The site on this target, a DNA-binding response regulator from Gammaproteobacteria, posed a problem of mixed chemistry. Its largely helical surface set hydrophobic side chains beside amides and charges. Covering the first kind releases water favorably, but covering the others costs energy unless the binder replaces their hydrogen bonds.

Target sequence: MADILIVDAADQIKSEFSAERASVQYAENEMQALNKSAGSSSAIILLHYEARKNQTPEYIKQLNSVPQSKVVVIAQALSDKDILACLMAGAQGYIKIKDLGRYSERLLSAISKGEAWISRRMTAELLNILRSA

Starting design, an 84-residue minibinder: SFEEQLLKVKKELEEVLAEPKLRPVKGGQYPSDASTKRGIRLNIGFINMLLKELKEGLLSKEKAEKSIKSLKDYLEIFKEYAKN

A model of the two together, with the target as the first chain:
């Protein structure tokens, strides 16, 4: 069972998160999250975009440099450009806060299995980028 | 200056990282040498990110002050693993 770390920088995730897990931890900010993540060799990090805003992709790269973590970005809403930047930085998925109440368990199960949580539209965008490379 | 404070904390973290073996502290957050060194490396990487933001004018005074305080607090925690 993977450890789950929730970075709830805007205080919006706790009330919507519906999965029942004994290993859920909360971090108030990206510094606390970074230090809590180091104690686990395998963690799912649910990262509120507001922790770093437009600097989120660079922070994701720091999280993934040592150790390998599975990062899912959470926000009220993000543009396709911002979602793409996070995915290109190494995020494994993106989910809107409004969807957490319905999908928390499915999300965690998919991410734990190494699957991505990406819309069909974003998948098409990523495939187009790969074909152009 | 914020740059000088960040570089000082970074140097002290690198000194702790250079210890041959860091030992778990009872009740501490890091259960092994490997996990403790992972934490130190992550803090060093974060300092490098902050230094870049500072040079680019993207790091506010308030954020710099809060970040440096937190980094110093974690530095003292990591030092306990070197003393153990």
């Amino acid at each position: 069972m993977a450890d789950i770390l929730i970075v709830d920088a805007a205080d919006q995730i706790k009330s919507e998160f519906s999965a029942e897990r004994a290993s859920v931890q909360y971090a108030e900010n990206e510094m606390q999250a970074l230090n809590k993540s180091a104690g686990s060799s395998s963690a799912i990090i649910l990262l509120h975009y507001e922790a770093r805003k437009n600097q989120t992709p660079e922070y994701i790269k720091q999280l993934n440099s040592v150790p390998q973590s599975k990062v899912v970005v959470i926000a009220q809403a993000l543009s396709d450009k911002d979602i793409l930047a996070c995915l290109m930085a190494g995020a494994q998925g993106y989910i809107k806060i409004k969807d957490l109440g319905r999908y928390s368990e499915r999300l965690l199960s998919a991410i734990s299995k190494g699957e991505a949580w990406i819309s069909r539209r974003m998948t098409a965008e990523l495939l187009n980028i790969l074909r152009s490379a | 200056s914020f740059e000088e404070q960040l570089l000082k904390v970074k140097k002290e973290l690198e000194e702790v990282l250079a210890e041959p073996k860091l030992r778990p502290v009872k009740g501490g957050q890091y259960p092994s040498d490997a996990s403790t060194k992972r934490g130190i490396r992550l803090n060093i990487g974060f300092i490098n990110m902050l230094l870049k933001e500072l040079k680019e004018g993207l790091l506010s005074k308030e954020k710099a002050e809060k970040s440096i305080k937190s980094l110093k607090d974690y530095l003292e925690i990591f030092k306990e693993y070197a003393k153990n």

All structures and changes in binding described here were computed, not measured.

The binder met the target with a loop and its second and third helices. Each trial mutated the current lead, initially the starting design.

## Trial 1: L42F

Binder L42, in helix 2, rested against target L34, A38 and V66. Variant L42F was predicted to lower affinity. The phenylalanine kept those partners and added a backbone hydrogen bond to target Q62, so lost contacts did not explain the result. A rigid ring may have fitted this patch less comfortably than leucine. L42 stayed.

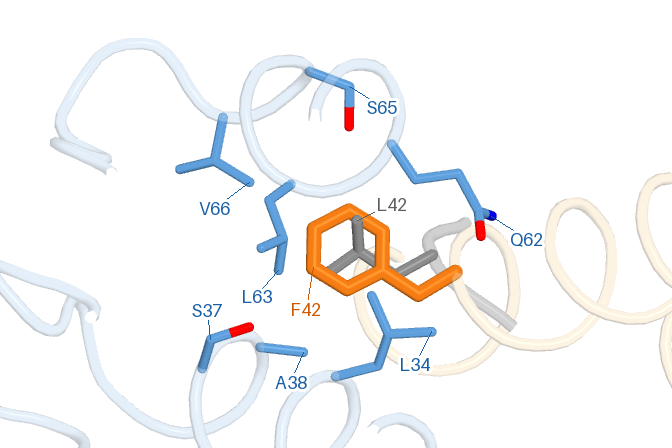
L42F beside target L34, A38, Q62 and V66, with the old side chain gray, the new one orange and target residues blue. These views use one predicted model apiece and draw its polar contacts as dashes; the text counts only contacts that most of the models share.

## Trial 2: Q29N

In the binder's loop, Q29 hydrogen-bonded to the backbone of target N35. With Q29N, the predicted association seemed to hold. The shorter amide made the same bond, which probably explained the tie, although binder Y30 also gained contact with target G39, and binder Y74 with target M31. The lead was unchanged.

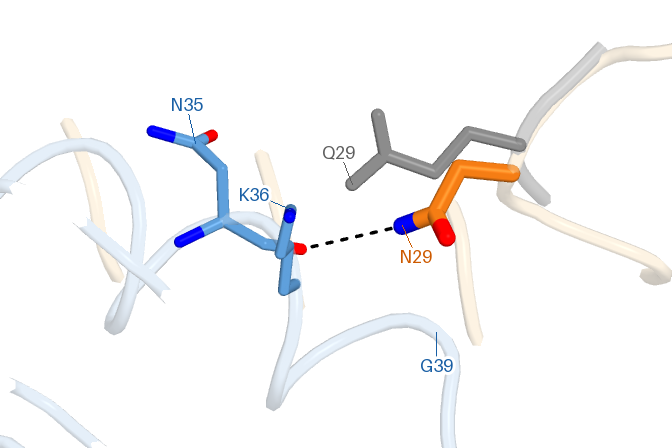
Q29N with target N35, K36 and G39.

## Trial 3: Q29M and F46Y

Q29M removed that loop amide, while F46Y added a hydroxyl to a helix 2 ring lying against target E30, M31, L34 and Y59. Against the current lead, the variant was predicted to bind tighter, and both mutations were carried forward.

M29 traded the hydrogen bond for packing against target N35. Y46 kept the ring's contacts and hydrogen-bonded to target E30. Tyrosine plausibly suited a spot where hydrophobic surface bordered a carboxylate, but either mutation could have supplied the gain.

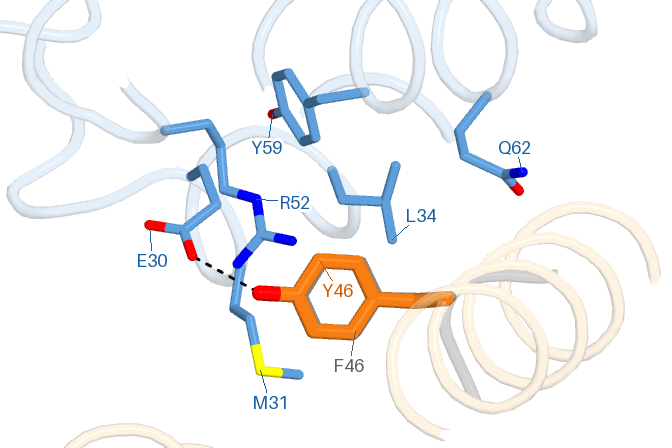
F46Y among target E30, M31, L34 and Y59.

## Trial 4: Y46R

Y46R replaced the binder ring that now bonded to target E30 and covered M31, L34 and Y59. The predicted outcome was a far looser binder, and it was dropped. The complex could not be modelled reliably. Arginine might in principle pair with E30, but it probably could not replace an aromatic face over the hydrophobic residues.

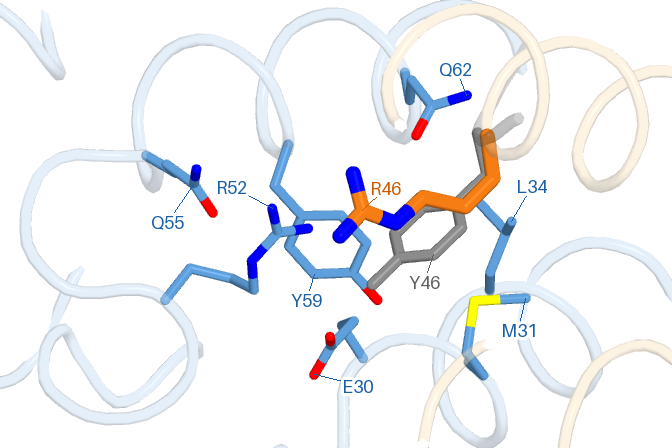
Y46R with target E30, M31, L34, R52 and Y59.

## Trial 5: Y30L and Y74F

The binder's loop residue Y30 hydrogen-bonded to target N35 and touched A38 and G39, while Y74, in helix 3, leaned on N35. The binder bearing Y30L and Y74F was expected to stick worse than the current lead, so both tyrosines stayed.

L30 retained only target A38, whereas F74 touched M31 and N35. Reduced coverage by the loop was a plausible cause, though the mutations were not separated.

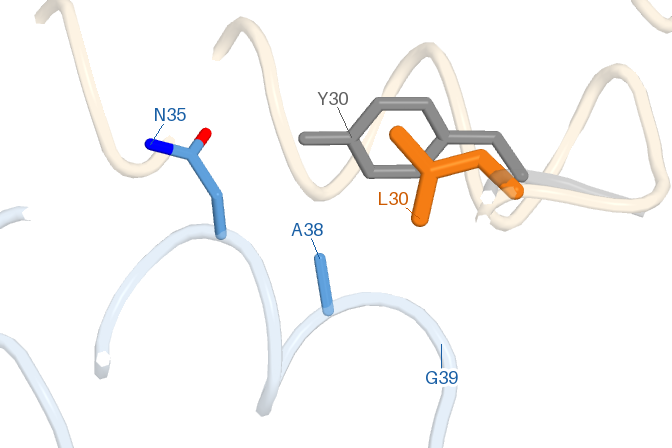
Y30L near target N35, A38 and G39.

## Trial 6: N43I

Binder N43, in helix 2, hydrogen-bonded to target N35. Next to the current lead, the N43I variant was predicted to bind far worse, and it was discarded.

Isoleucine only grazed target M31, L34 and N35. Binder Y30 gained a bond to the N35 backbone and Y74 reached target M31, apparently without compensating. The mutation likely deprived the target's amide of a partner while offering little packing in return.

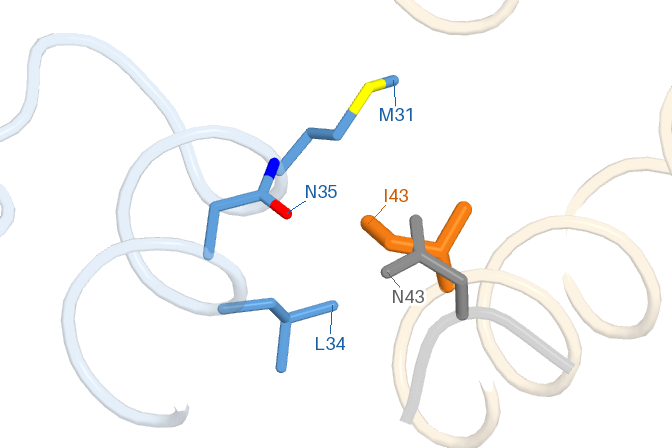
N43I facing target M31, L34 and N35.

## Trial 7: L42I and Y46H

Both mutations fell in helix 2, where binder L42 met target L34, A38 and V66, and Y46 met E30, M31, L34 and Y59. The variant was predicted to lower affinity sharply and was not kept.

No dependable binding arrangement emerged. Isoleucine branches closer to the backbone than leucine, and histidine is smaller and more polar than tyrosine, so either could have disturbed the packing around target L34.

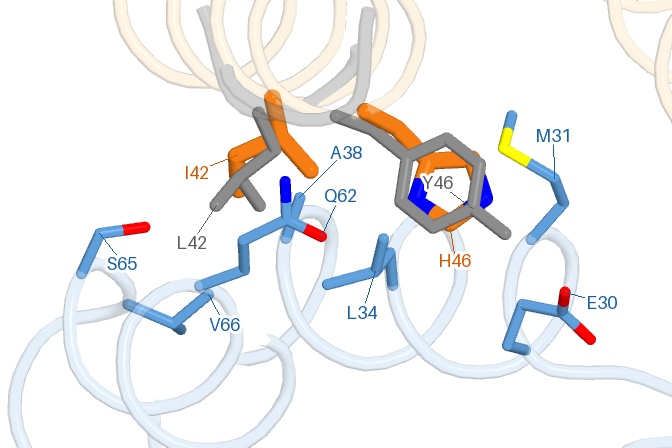
L42I and Y46H with target E30, M31, L34, A38 and V66.

## Trial 8: M49N and Y74R

Binder M49, in helix 2, lay against target E58, and binder Y74 against N35. With M49N and Y74R, the predicted association seemed to deteriorate greatly, leaving the lead unchanged.

The binder's placement was too uncertain to read contacts from. Shortening the methionine or exchanging the ring for a charge may have removed useful packing, but their shares were unknown.

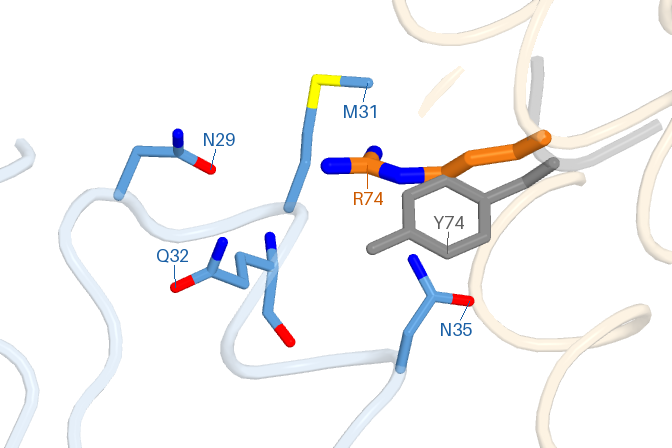
Y74R near target N29, M31, Q32 and N35.

## Trial 9: N43R

N43R put a long, charged side chain in place of the binder amide bonded to target N35. Compared with the current lead, the variant was predicted to bind far more weakly, and N43 stayed.

No trustworthy complex was obtained. Arginine can donate hydrogen bonds, so this result and N43I together suggested that the position needed compact size as well as polarity.

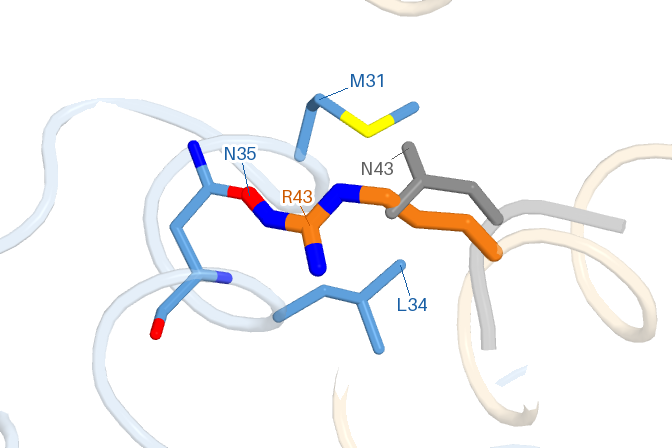
N43R with target M31, L34 and N35.

## Trial 10: F78L

Binder F78, in helix 3, only brushed target N35. F78L gave a binder predicted to be far looser than the current lead, and it was set aside.

L78 made no lasting contact with the target, and binder Y30 lost its hydrogen bond to target N35. So faint an original contact hardly explained the size of the effect. F78 may instead have supported the binder residues around it.

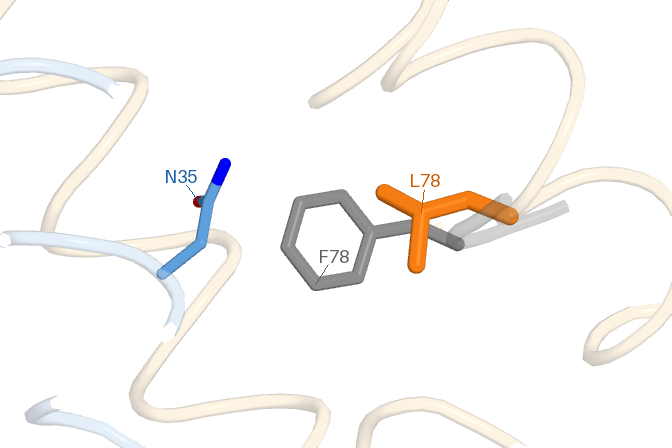
F78L and target N35.

## Trial 11: Y30F

Y30F removed the hydroxyl from the binder's loop tyrosine, which bonded to target N35 and touched A38 and G39. The binder bearing it was expected to stick better than the current lead, and it became the new lead.

F30 lay against target N35 and A38, and binder G45 gained a backbone hydrogen bond to target Q62. The tyrosine's hydrogen bond thus appeared dispensable, perhaps because it did not repay the cost of stripping water from the hydroxyl. In hindsight, any harm from Y30L more likely reflected the missing ring.

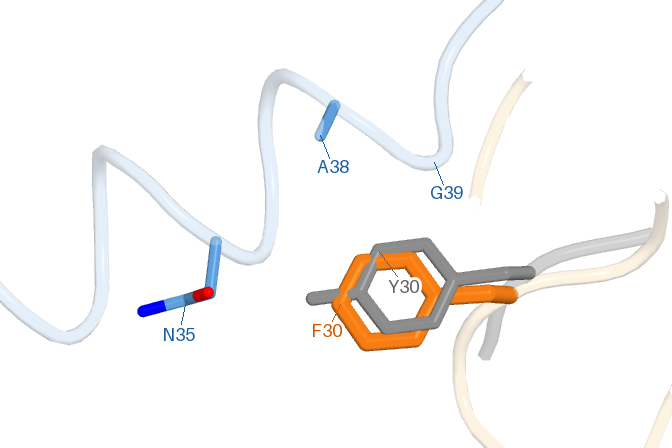
Y30F beside target N35, A38 and G39.

## Trial 12: S70I

Binder S70, in helix 3, touched target M31. Next to the current lead, the S70I variant was predicted to bind better, and it was carried forward.

I70 met the same methionine, and binder S67 now did too, although the bond from binder G45 to target Q62 disappeared. A larger hydrocarbon side chain probably covered the hydrophobic M31 more effectively than serine had.

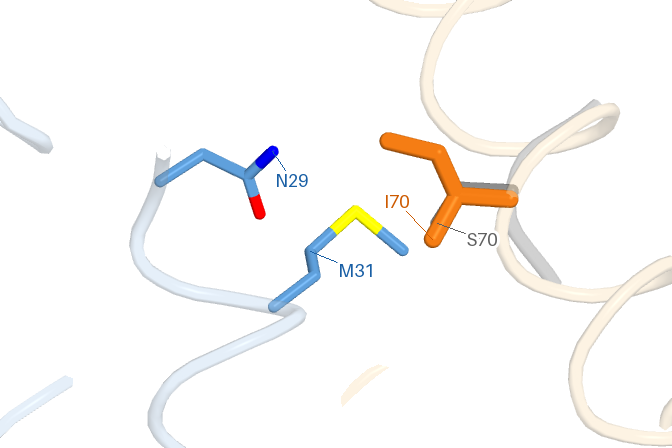
S70I with target N29 and M31.

## Trial 13: M49Y and Y74H

In this lead, binder M49 touched target E58 and Y59, while binder Y74 still rested on N35. The variant with M49Y and Y74H was predicted to lower affinity greatly, and neither mutation was kept.

Y49 contacted target R52, Q55 and E58 but not Y59. H74 touched M31 and N35 and hydrogen-bonded to N35. Meanwhile, binder F30 reached target G39, and binder L42 left target A38 and V66 for Q62. The new contacts may have come at the price of shifting helix 2 off its hydrophobic seat, though neither mutation could be singled out.

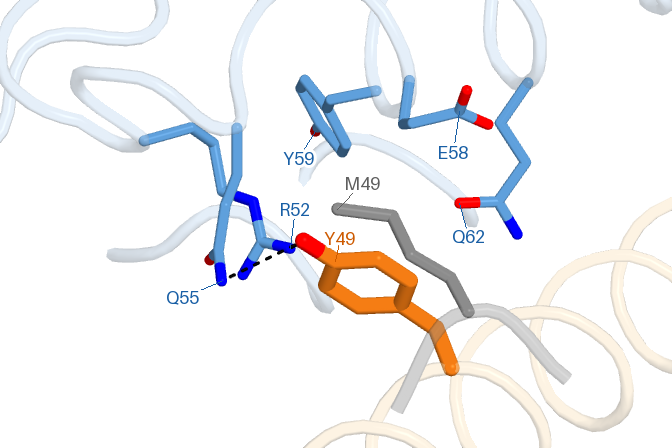
M49Y among target R52, Q55, E58, Y59 and Q62.

## Trial 14: M29N and I70V

Binder M29 lay along target N35 and K36, and binder I70 against M31. With M29N and I70V, the predicted association seemed to deteriorate, so the lead stood.

The asparagine merely skimmed target G39, while the valine still touched M31. Binder Y46 lost a hydrogen bond it had been making to target R52, and binder M49 lost target Y59. Both mutations shortened a nonpolar side chain, so either could have thinned the packing.

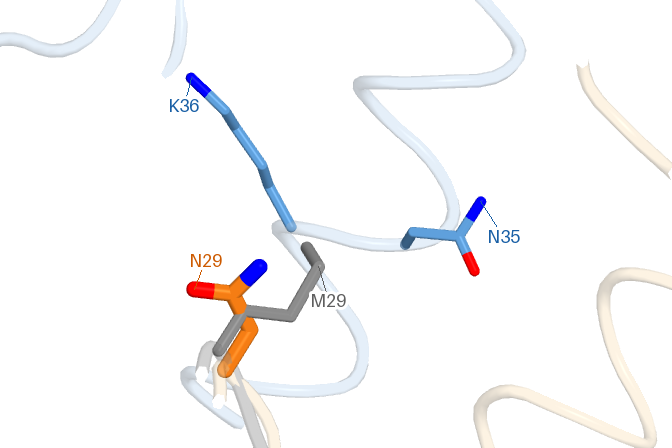
M29N near target N35 and K36.

## Trial 15: R38Q

Binder R38, in helix 2, hydrogen-bonded to the backbone of target A38 and touched A38 and P67. The R38Q variant and the current lead were predicted to bind about the same, and R38 was retained.

Glutamine still touched target A38 but bonded to the backbone and side chain of S65, while binder Y46 gained a backbone bond to target Q62. One set of polar contacts apparently replaced another, suggesting that the charge was not essential.

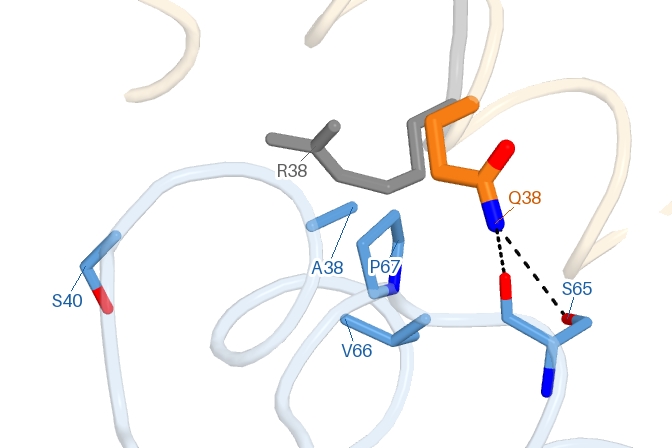
R38Q with target A38, S65, V66 and P67.

## Trial 16: F30I and I70K

Binder F30 covered target N35 and A38, and binder I70 covered M31. Together, F30I and I70K gave a binder predicted to be far looser than the current lead, and both were dropped.

I30 had no persistent target contact. K70 still reached target M31, but binder S67 no longer did. Contacts gained between binder M49 and target Q62, and a salt bridge from binder K52 to target E58, apparently did not compensate. Losing the loop's ring, putting a charge beside methionine, or both could have been responsible.

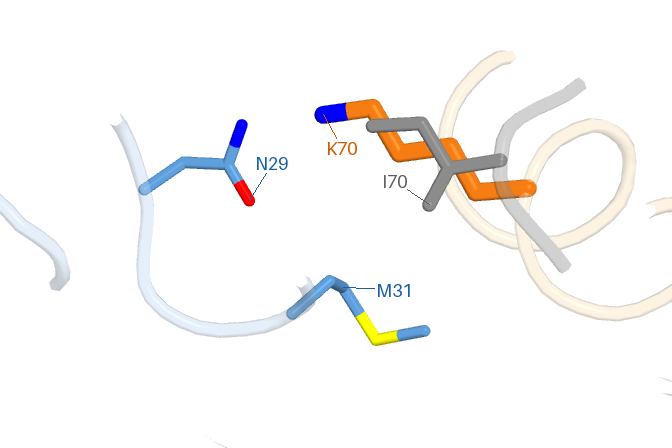
I70K beside target N29 and M31.

## Trial 17: G45S

Binder G45, in helix 2, was only marginally in contact with target Q62. The binder bearing G45S was expected to stick about as well as the current lead, and G45 stayed.

Serine nestled against target Q62, with a backbone hydrogen bond to it. Binder F30, L42 and M49 gained target G39, Q62 and R52 respectively, but L42 lost V66 and M49 lost Y59. These gains and losses probably cancelled.

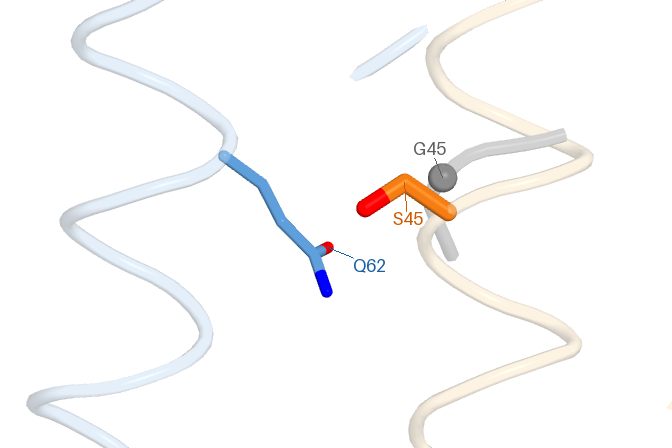
G45S next to target Q62.

## The final design

The best design was the lead from trial 12, carrying Q29M, Y30F, F46Y and S70I. It was predicted to bind far better than the starting design, with a confidently modelled interface.

Final sequence: SFEEQLLKVKKELEEVLAEPKLRPVKGGMFPSDASTKRGIRLNIGYINMLLKELKEGLLSKEKAEKSIKILKDYLEIFKEYAKN

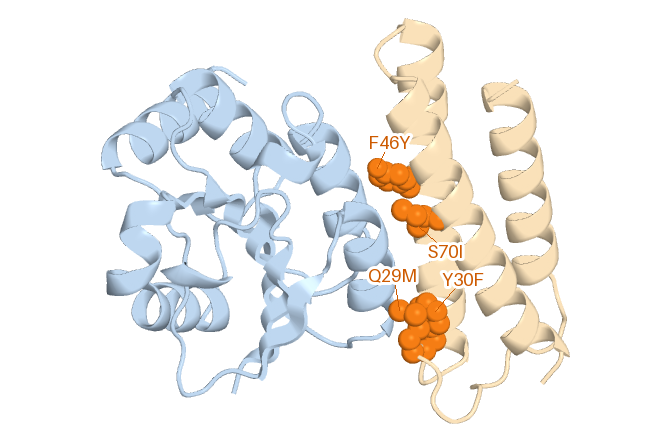
The whole final complex, with the target pale blue, the binder pale orange and side chains that differ from the start as orange spheres.

## What this target wants from a binder

The predictions favored a helix 2 with leucine at binder position 42, over target L34, A38 and V66, and a compact amide at 43, bonded to target N35. At 46 they favored an aromatic ring over target M31, L34 and Y59, with tyrosine also reaching E30 and R52. They further favored phenylalanine at binder position 30 against target N35 and A38, isoleucine at 70 against target M31, and keeping binder F78 despite its faint contact.

Binder M29, M49 and Y74 belonged to the preferred design, but their individual contributions were not isolated. Salt bridges from binder E53 to target R52 and from binder K63 to target E30 were present in both the starting and final designs but went untested, as did binder L71 against target M31. Binder positions 38 and 45 tolerated glutamine and serine respectively.

The predictions argued against phenylalanine at binder position 42, isoleucine or arginine at 43, arginine at 46 and leucine at 78. Less directly, they argued against giving up the ring at 30. Extra hydrogen bonds alone were a poor guide, since several variants gained them with no predicted improvement in binding.